# Nanobody mutations at the cysteine loop of a peptide deformylase

A cysteine, set in a loop between a glycine and a leucine, is the signature residue of this site. The target is peptide deformylase from an unclassified Candidatus Omnitrophota bacterium, possibly one domain of the full protein. Every structure and verdict here reflects how a predictive model saw the interface, and none was measured at the bench.

Target sequence: MKLRIHFWGEKILRRKCRRVKDVDDDIRMILGEMYSLMRVSDGIGLAANQAGVDLRLIVIQIKSNIFKLVNPKIIKREGSIKIEEGCLSFPGITLGIKRAGKVWVSSLDENGSPIDIEADGILAVALQHEIDHINGVVFIDRVSFLERLKLKNKLKEIRKMAEHAAQKSEQ

Starting nanobody, 116 residues: QVQLQESGGGLVQAGGSLRLSCVASGRSISDLVMVWFRQAPGKERKFVAAIGSSTINYAESVKGRFTISRDNAKNTVHLQMNSLKPEDTAVYYCHSGRPWFQSDYWGKGTQVTVSS

Co-folded model of the target and the binder:
Amino acid sequence: MKLRIHFWGEKILRRKCRRVKDVDDDIRMILGEMYSLMRVSDGIGLAANQAGVDLRLIVIQIKSNIFKLVNPKIIKREGSIKIEEGCLSFPGITLGIKRAGKVWVSSLDENGSPIDIEADGILAVALQHEIDHINGVVFIDRVSFLERLKLKNKLKEIRKMAEHAAQKSEQ
Amino acid sequence: QVQLQESGGGLVQAGGSLRLSCVASGRSISDLVMVWFRQAPGKERKFVAAIGSSTINYAESVKGRFTISRDNAKNTVHLQMNSLKPEDTAVYYCHSGRPWFQSDYWGKGTQVTVSS
Repeated sequence: MKLRIHFWGEKILRRKCRRVKDVDDDIRMILGEMYSLMRVSDGIGLAANQAGVDLRLIVIQIKSNIFKLVNPKIIKREGSIKIEEGCLSFPGITLGIKRAGKVWVSSLDENGSPIDIEADGILAVALQHEIDHINGVVFIDRVSFLERLKLKNKLKEIRKMAEHAAQKSEQ
Repeated sequence: QVQLQESGGGLVQAGGSLRLSCVASGRSISDLVMVWFRQAPGKERKFVAAIGSSTINYAESVKGRFTISRDNAKNTVHLQMNSLKPEDTAVYYCHSGRPWFQSDYWGKGTQVTVSS
């Protein structure tokens, strides 16, 4: 019904999300609510499991270009780029992460029609980041042990936020 | 709210150097990505260089000639521009944003003119 951001420590972030069988009005409503949640949170991307939904859905907006993708899959990767990433599920954390510089993504759109996306730059990074989410992979998995160790106190604080948020949403 | 003020622009002969500065106020730059863009007359605004907490990136056209750096204590980002060419003539803009967020901030720009 009403979606919220799930934070690091909540189990849904580690779930490999289920494929969508049919793109129907319920799927379109979820994508719309995910997009609204992403926009209210001032984010450029959001995966369904970050919103508490165990389905392979992602939304991304770069400038005026909006992507609402169902069952997205990276079919080819090329090159390398390292840019600063953030994540709505990890407030206050930014990390420089190495990603493919160009990706080809196969997906369905919100009407269930096949779509192919050839992306570079920030869109390529966003696609990889959000597809990681629906595979249960978070961006702190992509940094070294030493870098992750530096985050220990911040991650502990986020886990406390996650516990509090989960308790409130039980009713 | 972040406010950005560029300085250090001016007229220089080809082969010369300039150092641009961007002072930020309203927020520490330590968790921002700070970016230099430039806009030549009649052209689109183009990426020049970016510096984050652990990343530095340059446009291919400026690699080896330009160096971006920052001084967190003074809340300032610098662009050292060496071996300047007439095609580097542009208004240079400082930009800041948090990674993964839509909201961003722009300075008013500083003119760089490279004469042949």

Numbering runs sequentially along each chain, without an antibody scheme. At the start, the binder's CDR2 hydrogen-bonded to target Glu84, on a strand leading to Cys87. In CDR3, Trp100 lay between target loops and a helix, while the next residues ran along target Asp42. Each trial was built on, and compared with, the incumbent, the best design up to that point.

## Trial 1: p.Ser54Gly, p.Pro99Arg, p.Phe101Leu

Together, p.Ser54Gly in CDR2 and p.Pro99Arg and p.Phe101Leu in CDR3 were predicted to weaken binding greatly. Ser54 had hydrogen-bonded to target Glu84 and Gly96, Pro99 had rested on target Glu84, Glu85 and Thr94, and Phe101 had covered target Asp42 and Leu88. The variant could not be placed reliably. It gave up a hydroxyl, a rigid turn and an aromatic ring at once, so no single loss could be blamed.

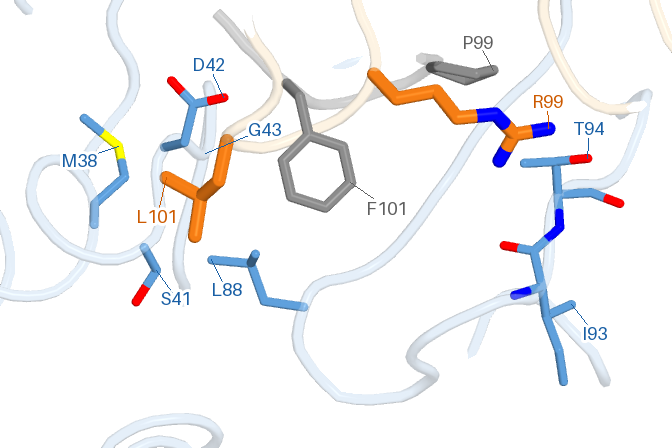
The p.Pro99Arg and p.Phe101Leu mutations laid onto the earlier pose near target Asp42, Leu88 and Thr94, with old side chains gray, new ones orange and target residues blue. Each close-up shows one of several predicted models, with close polar atoms joined by dashes; the text counts only contacts that most of the models share.

## Trial 2: p.Gln102Asn

With p.Gln102Asn in CDR3, predicted binding was essentially unchanged, and the starting design stayed. The shorter amide kept the hydrogen bonds to the backbone of target Asp42 and Gly43. It lost glutamine's bond to target Gln61 and its packing along target Asp42 to Ile44, which suggested that the extra reach mattered little.

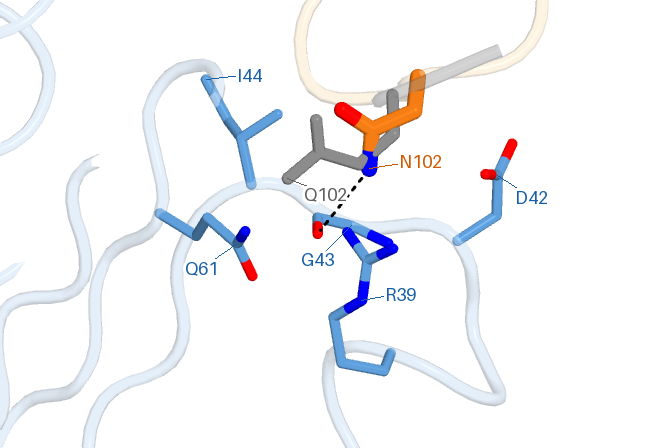
The p.Gln102Asn mutation beside target Asp42, Gly43, Ile44 and Gln61.

## Trial 3: p.Phe101His, p.Gln102Asn, p.Asp104Glu

The CDR3 combination of p.Phe101His, p.Gln102Asn and p.Asp104Glu ranked higher and became the incumbent. His101 kept a ring against target Asp42 and Leu88, Asn102 added a backbone hydrogen bond to target Asp42, and position 104 had no lasting contact before or after. In CDR2, Ser53 gained a backbone bond to target Glu84 while Ser54 lost its side-chain bond there. Asn102 alone had been neutral, so the gain probably involved the other mutations, which were not separated.

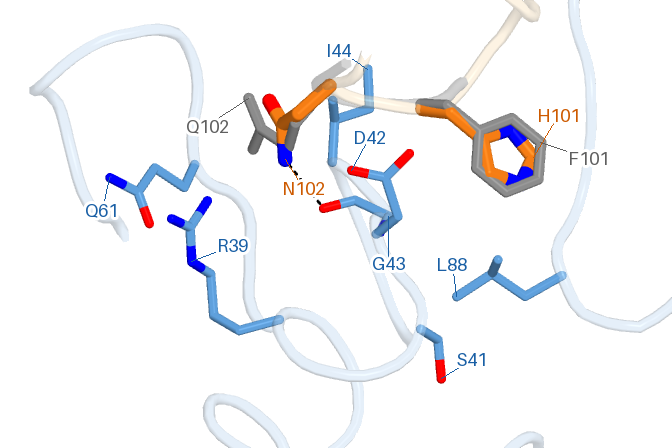
The p.Gln102Asn and p.Phe101His mutations near target Asp42, Gly43 and Leu88.

## Trial 4: p.Ser53Ile

In CDR2, p.Ser53Ile was predicted to destabilize the complex severely. Ser53 had hydrogen-bonded to target Glu84 and Thr94, and no dependable pose emerged without it. A branched hydrocarbon cannot replace a hydroxyl's bonds, and it may also have crowded this polar spot.

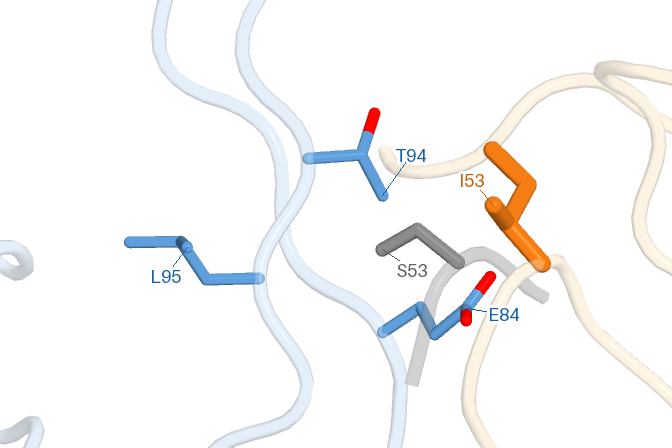
The p.Ser53Ile mutation beside target Glu84, Thr94 and Leu95.

## Trial 5: p.Ser53Glu

The p.Ser53Glu variant underperformed badly in silico. It too lacked a trustworthy pose, so polarity alone was evidently insufficient. Where serine had bonded to target Glu84, a longer, negatively charged side chain would probably be repelled.

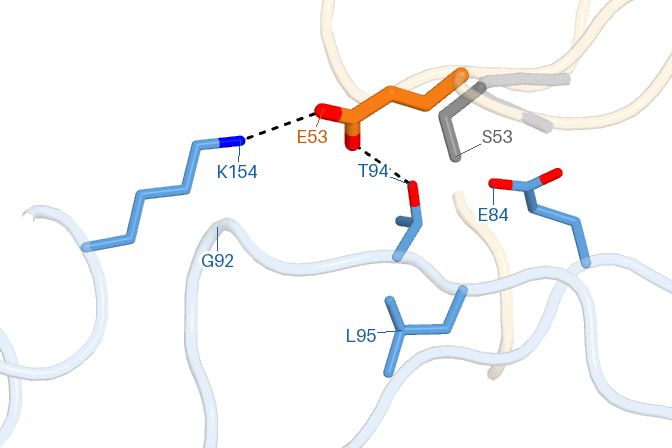
The p.Ser53Glu mutation near target Glu84, Thr94 and Lys154.

## Trial 6: p.Trp100Lys

Predicted binding was sharply reduced by p.Trp100Lys in CDR3. The tryptophan had packed against target Ile44, Glu85 and Gly86 and the helix residues Val125, Ala126 and His129. It had also hydrogen-bonded to target Glu130 and paired backbones with target Ile44. Lysine yielded no credible pose, plausibly because a thin, charged chain could not fill a pocket suited to a broad ring.

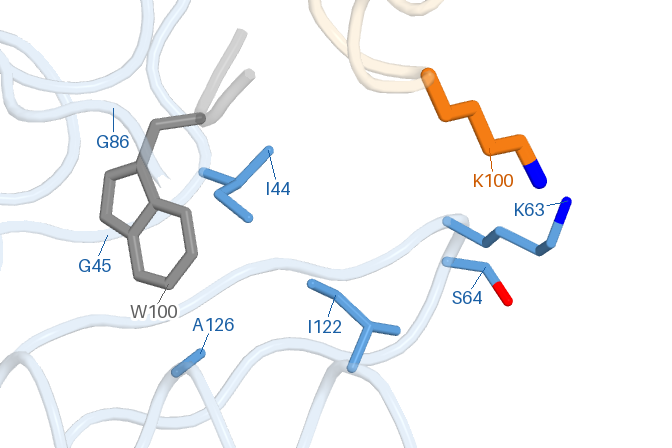
The p.Trp100Lys mutation laid onto the earlier pose near target Ile44, Gly86, Ile122 and Ala126.

## Trial 7: p.Trp100Val

The design carrying p.Trp100Val ranked far lower. Its placement was also uncertain. Valine is hydrophobic, but was probably too short to reach the target helix and had no side-chain donor for target Glu130.

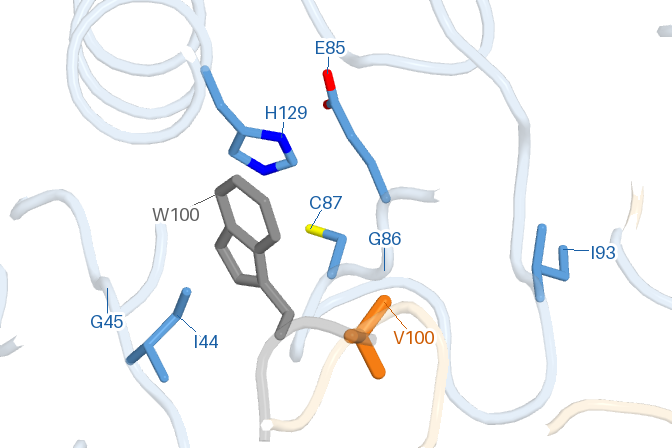
The p.Trp100Val mutation laid onto the earlier pose near target Ile44, Cys87 and His129.

## Trial 8: p.Gly97Tyr

Near the start of CDR3, p.Gly97Tyr was predicted to strengthen binding and was carried forward. Neither glycine nor tyrosine touched the target consistently. Elsewhere, binder Thr55 regained packing on target Glu84, and Asn102 lost its added bond to target Asp42. These shifts did not explain the gain, though replacing a flexible glycine may have steadied the loop.

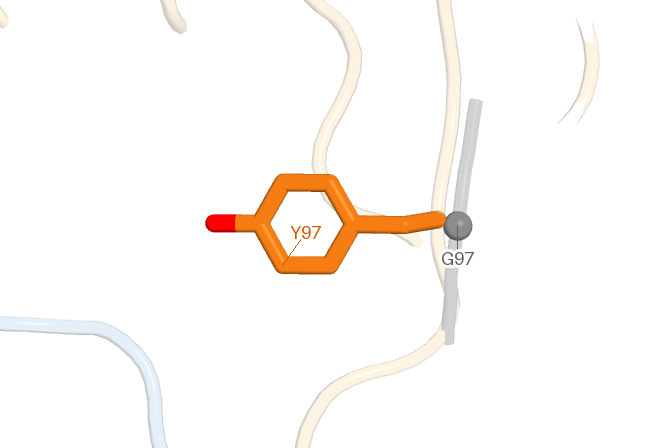
The p.Gly97Tyr mutation, with no target residue close enough to be drawn.

## Trial 9: p.Ser53Asn

The p.Ser53Asn mutation left predicted binding about level and was not adopted. Asparagine kept the backbone bond to target Glu84 and a side-chain bond to target Thr94, but lost serine's bonds to the Glu84 side chain and Thr94 backbone. Set beside isoleucine and glutamate, this suggested that the position needed a compact, neutral, polar residue.

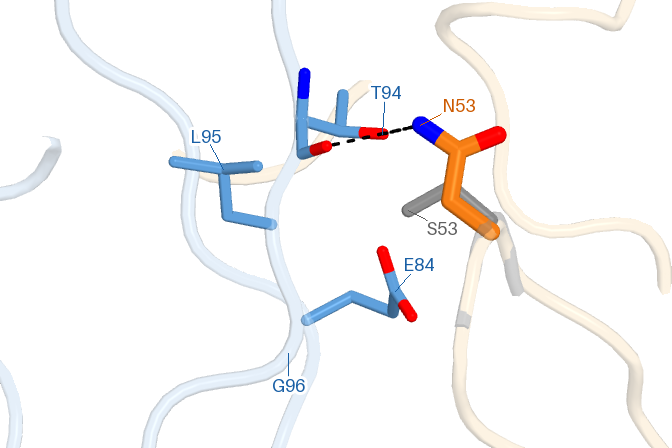
The p.Ser53Asn mutation beside target Glu84, Thr94 and Gly96.

## Trial 10: p.Asn102Phe

With p.Asn102Phe the design ranked about the same, and the incumbent stood. Phenylalanine traded the hydrogen bond to target Gly43 for packing on target Asp42 and Ile44. Like glutamine and asparagine, it paired its backbone with target Asp42, so the main chain seemed to matter more here than the side chain.

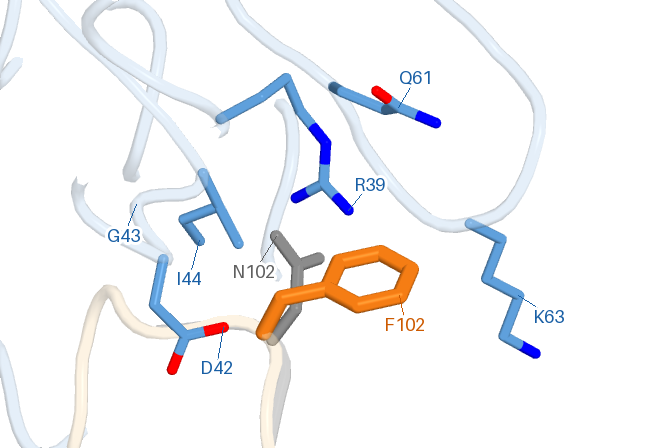
The p.Asn102Phe mutation near target Asp42, Gly43 and Ile44.

## Trial 11: p.Arg98Leu, p.His101Arg, p.Asn102Pro

Combining p.Arg98Leu, p.His101Arg and p.Asn102Pro in CDR3 was predicted to weaken binding. Arg98 had only grazed target Pro91 and Gly92, and leucine made no stable contact. Arg101 formed a salt bridge with target Asp42 but left target Leu88. Pro102, which lacks a backbone NH, packed along target Asp42 to Ile44 without the former hydrogen bonds. Binder Trp100 also exchanged its bond to target Glu130 for one to the backbone of target Gly86. The salt bridge apparently did not offset the losses, whose individual costs remained unknown.

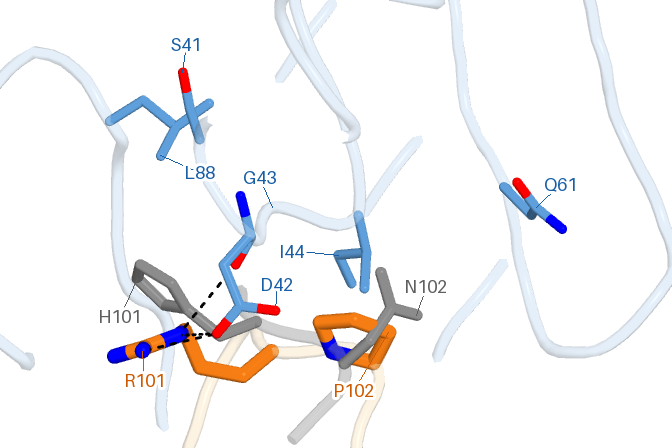
The p.Asn102Pro and p.His101Arg mutations near target Asp42, Gly43 and Leu88.

## Trial 12: p.Trp100Tyr

The p.Trp100Tyr variant underperformed in silico by a wide margin. Tyrosine kept the backbone pairing with target Ile44 and most of the packing. However, it lost target Val125 and hydrogen-bonded to the backbone of target Ala126 instead of to Glu130. The pocket seemed to need the indole's particular size and donor position, beyond mere aromatic character.

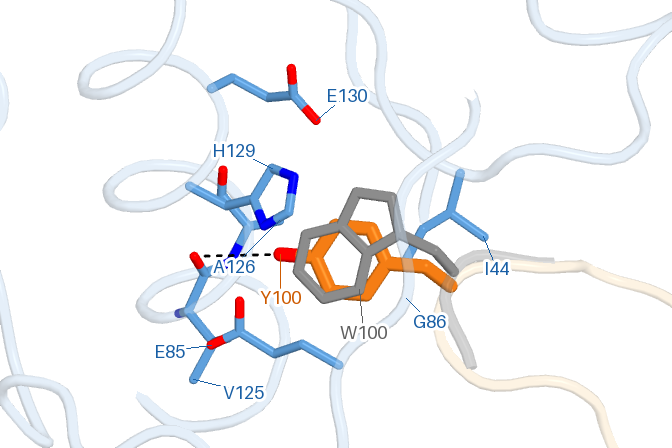
The p.Trp100Tyr mutation among target Ile44, Val125, Ala126, His129 and Glu130.

## Trial 13: p.Pro99Phe

A large predicted destabilization of the complex followed p.Pro99Phe in CDR3. Proline had fitted against target Glu84, Glu85 and Thr94, whereas the variant found no convincing pose. The larger ring may have crowded that strand, or the freed backbone may have stopped presenting binder Trp100 to its pocket.

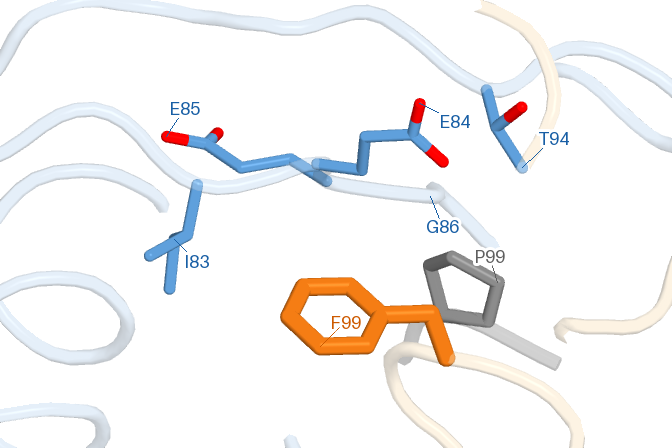
The p.Pro99Phe mutation beside target Glu84, Glu85 and Thr94.

## Trial 14: p.Asp31Glu

In CDR1, p.Asp31Glu improved predicted binding and joined the incumbent. Both acids packed against the loop residue Gly92 of the target. An extra methylene might have allowed a more relaxed fit, but the unchanged contacts offered no explanation.

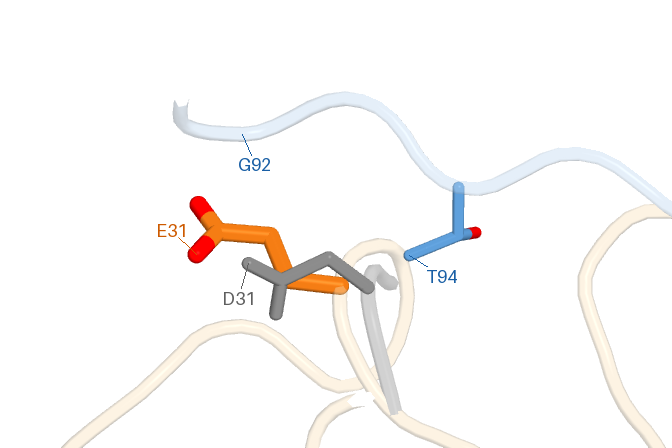
The p.Asp31Glu mutation beside target Gly92 and Thr94.

## Trial 15: p.His101Tyr

The p.His101Tyr variant outperformed the incumbent in silico and replaced it. Tyrosine lay on target Asp42 and Leu88, as histidine had. Farther away, the backbone of binder Glu31 gained a hydrogen bond to target Thr94, and Ser53 gained one to the backbone of target Gly96. The larger ring may have seated the whole nanobody more snugly.

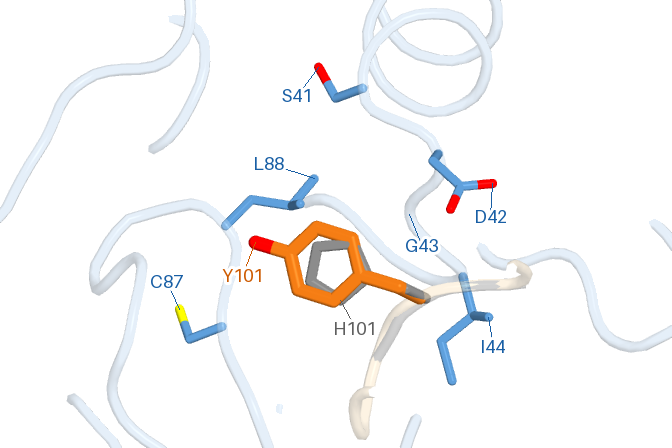
The p.His101Tyr mutation near target Asp42, Cys87 and Leu88.

## Trial 16: p.Ser54Ala, p.Trp100Tyr, p.Asn102Trp

Predicted binding was greatly reduced when p.Ser54Ala, p.Trp100Tyr and p.Asn102Trp were made together. Ser54 had bonded through its backbone to target Glu84, Trp100 had filled the pocket, and Asn102 had held target Asp42 and Gly43. No reliable pose remained. Tyr100 had been very costly alone and could have accounted for the result, leaving the other mutations unjudged.

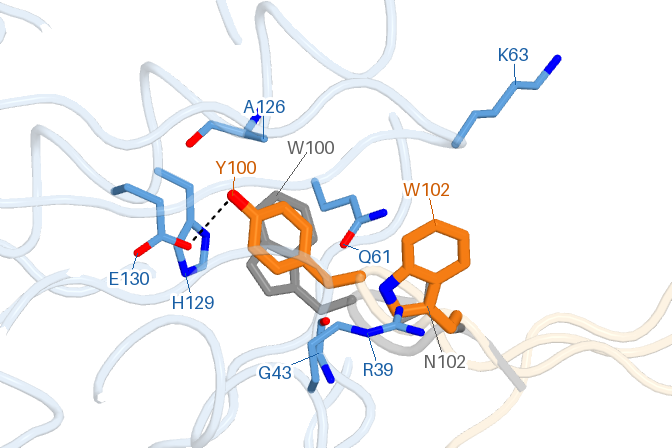
The p.Trp100Tyr and p.Asn102Trp mutations near target Gly43, Gln61, His129 and Glu130.

## Trial 17: p.Tyr101Asn

With p.Tyr101Asn the design ranked much lower. Asparagine touched target Asp42 and hydrogen-bonded to its side chain and backbone, but lost target Leu88. The Glu31 and Ser53 bonds that had arrived with tyrosine disappeared, as did the backbone pairing of binder Asn102 with target Asp42. New polar bonds seemed a poor exchange for a ring spanning both target loops.

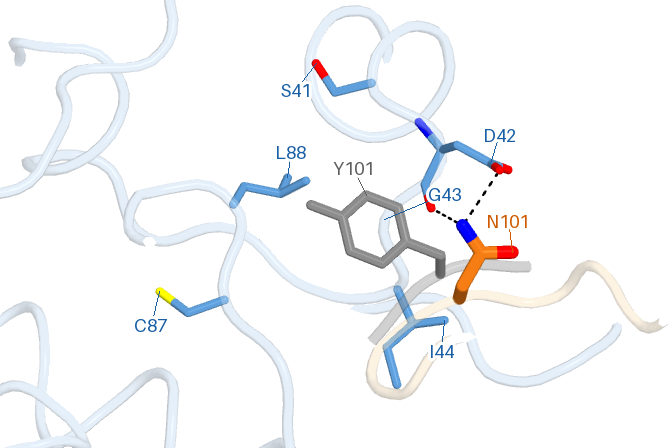
The p.Tyr101Asn mutation near target Asp42, Gly43 and Leu88.

## The final design

The best design came from trial 15. It ranked far higher than the start and had a confidently predicted interface. Relative to the start, it carried p.Asp31Glu, p.Gly97Tyr, p.Phe101Tyr, p.Gln102Asn and p.Asp104Glu.

Final sequence: QVQLQESGGGLVQAGGSLRLSCVASGRSISELVMVWFRQAPGKERKFVAAIGSSTINYAESVKGRFTISRDNAKNTVHLQMNSLKPEDTAVYYCHSYRPWYNSEYWGKGTQVTVSS

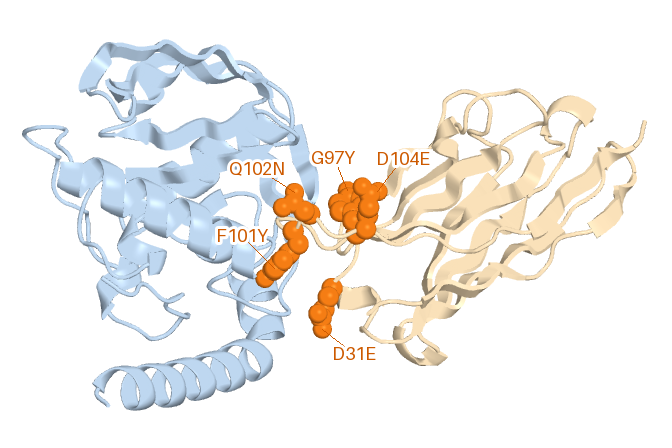
The whole final complex, with the target pale blue, the binder pale orange and the side chains that differ from the start as orange spheres.

## What this target wants

The predictions favored an interface centered on binder Trp100, packed between target Ile44, Gly86 and the helix bearing His129, and hydrogen-bonded to target Glu130. They favored proline just before it and an aromatic ring just after, with Tyr101 covering target Asp42 and Leu88. Position 102 accepted glutamine, asparagine or phenylalanine, each pairing its backbone with target Asp42, which binder Ser103 also held.

The other modelled anchor was target Glu84, gripped by binder Ser53, Ser54 and Thr55. Position 53 suited a small, neutral hydrogen-bonding side chain, either serine or asparagine. Glu31 at the edge and Tyr97 away from the target were also favored, for reasons the contacts left unclear.

The predictions argued against lysine, valine or even tyrosine at position 100, phenylalanine at 99, and isoleucine or glutamate at 53. They also disfavored giving up the ring at 101, and with it target Leu88, for polar contacts with target Asp42.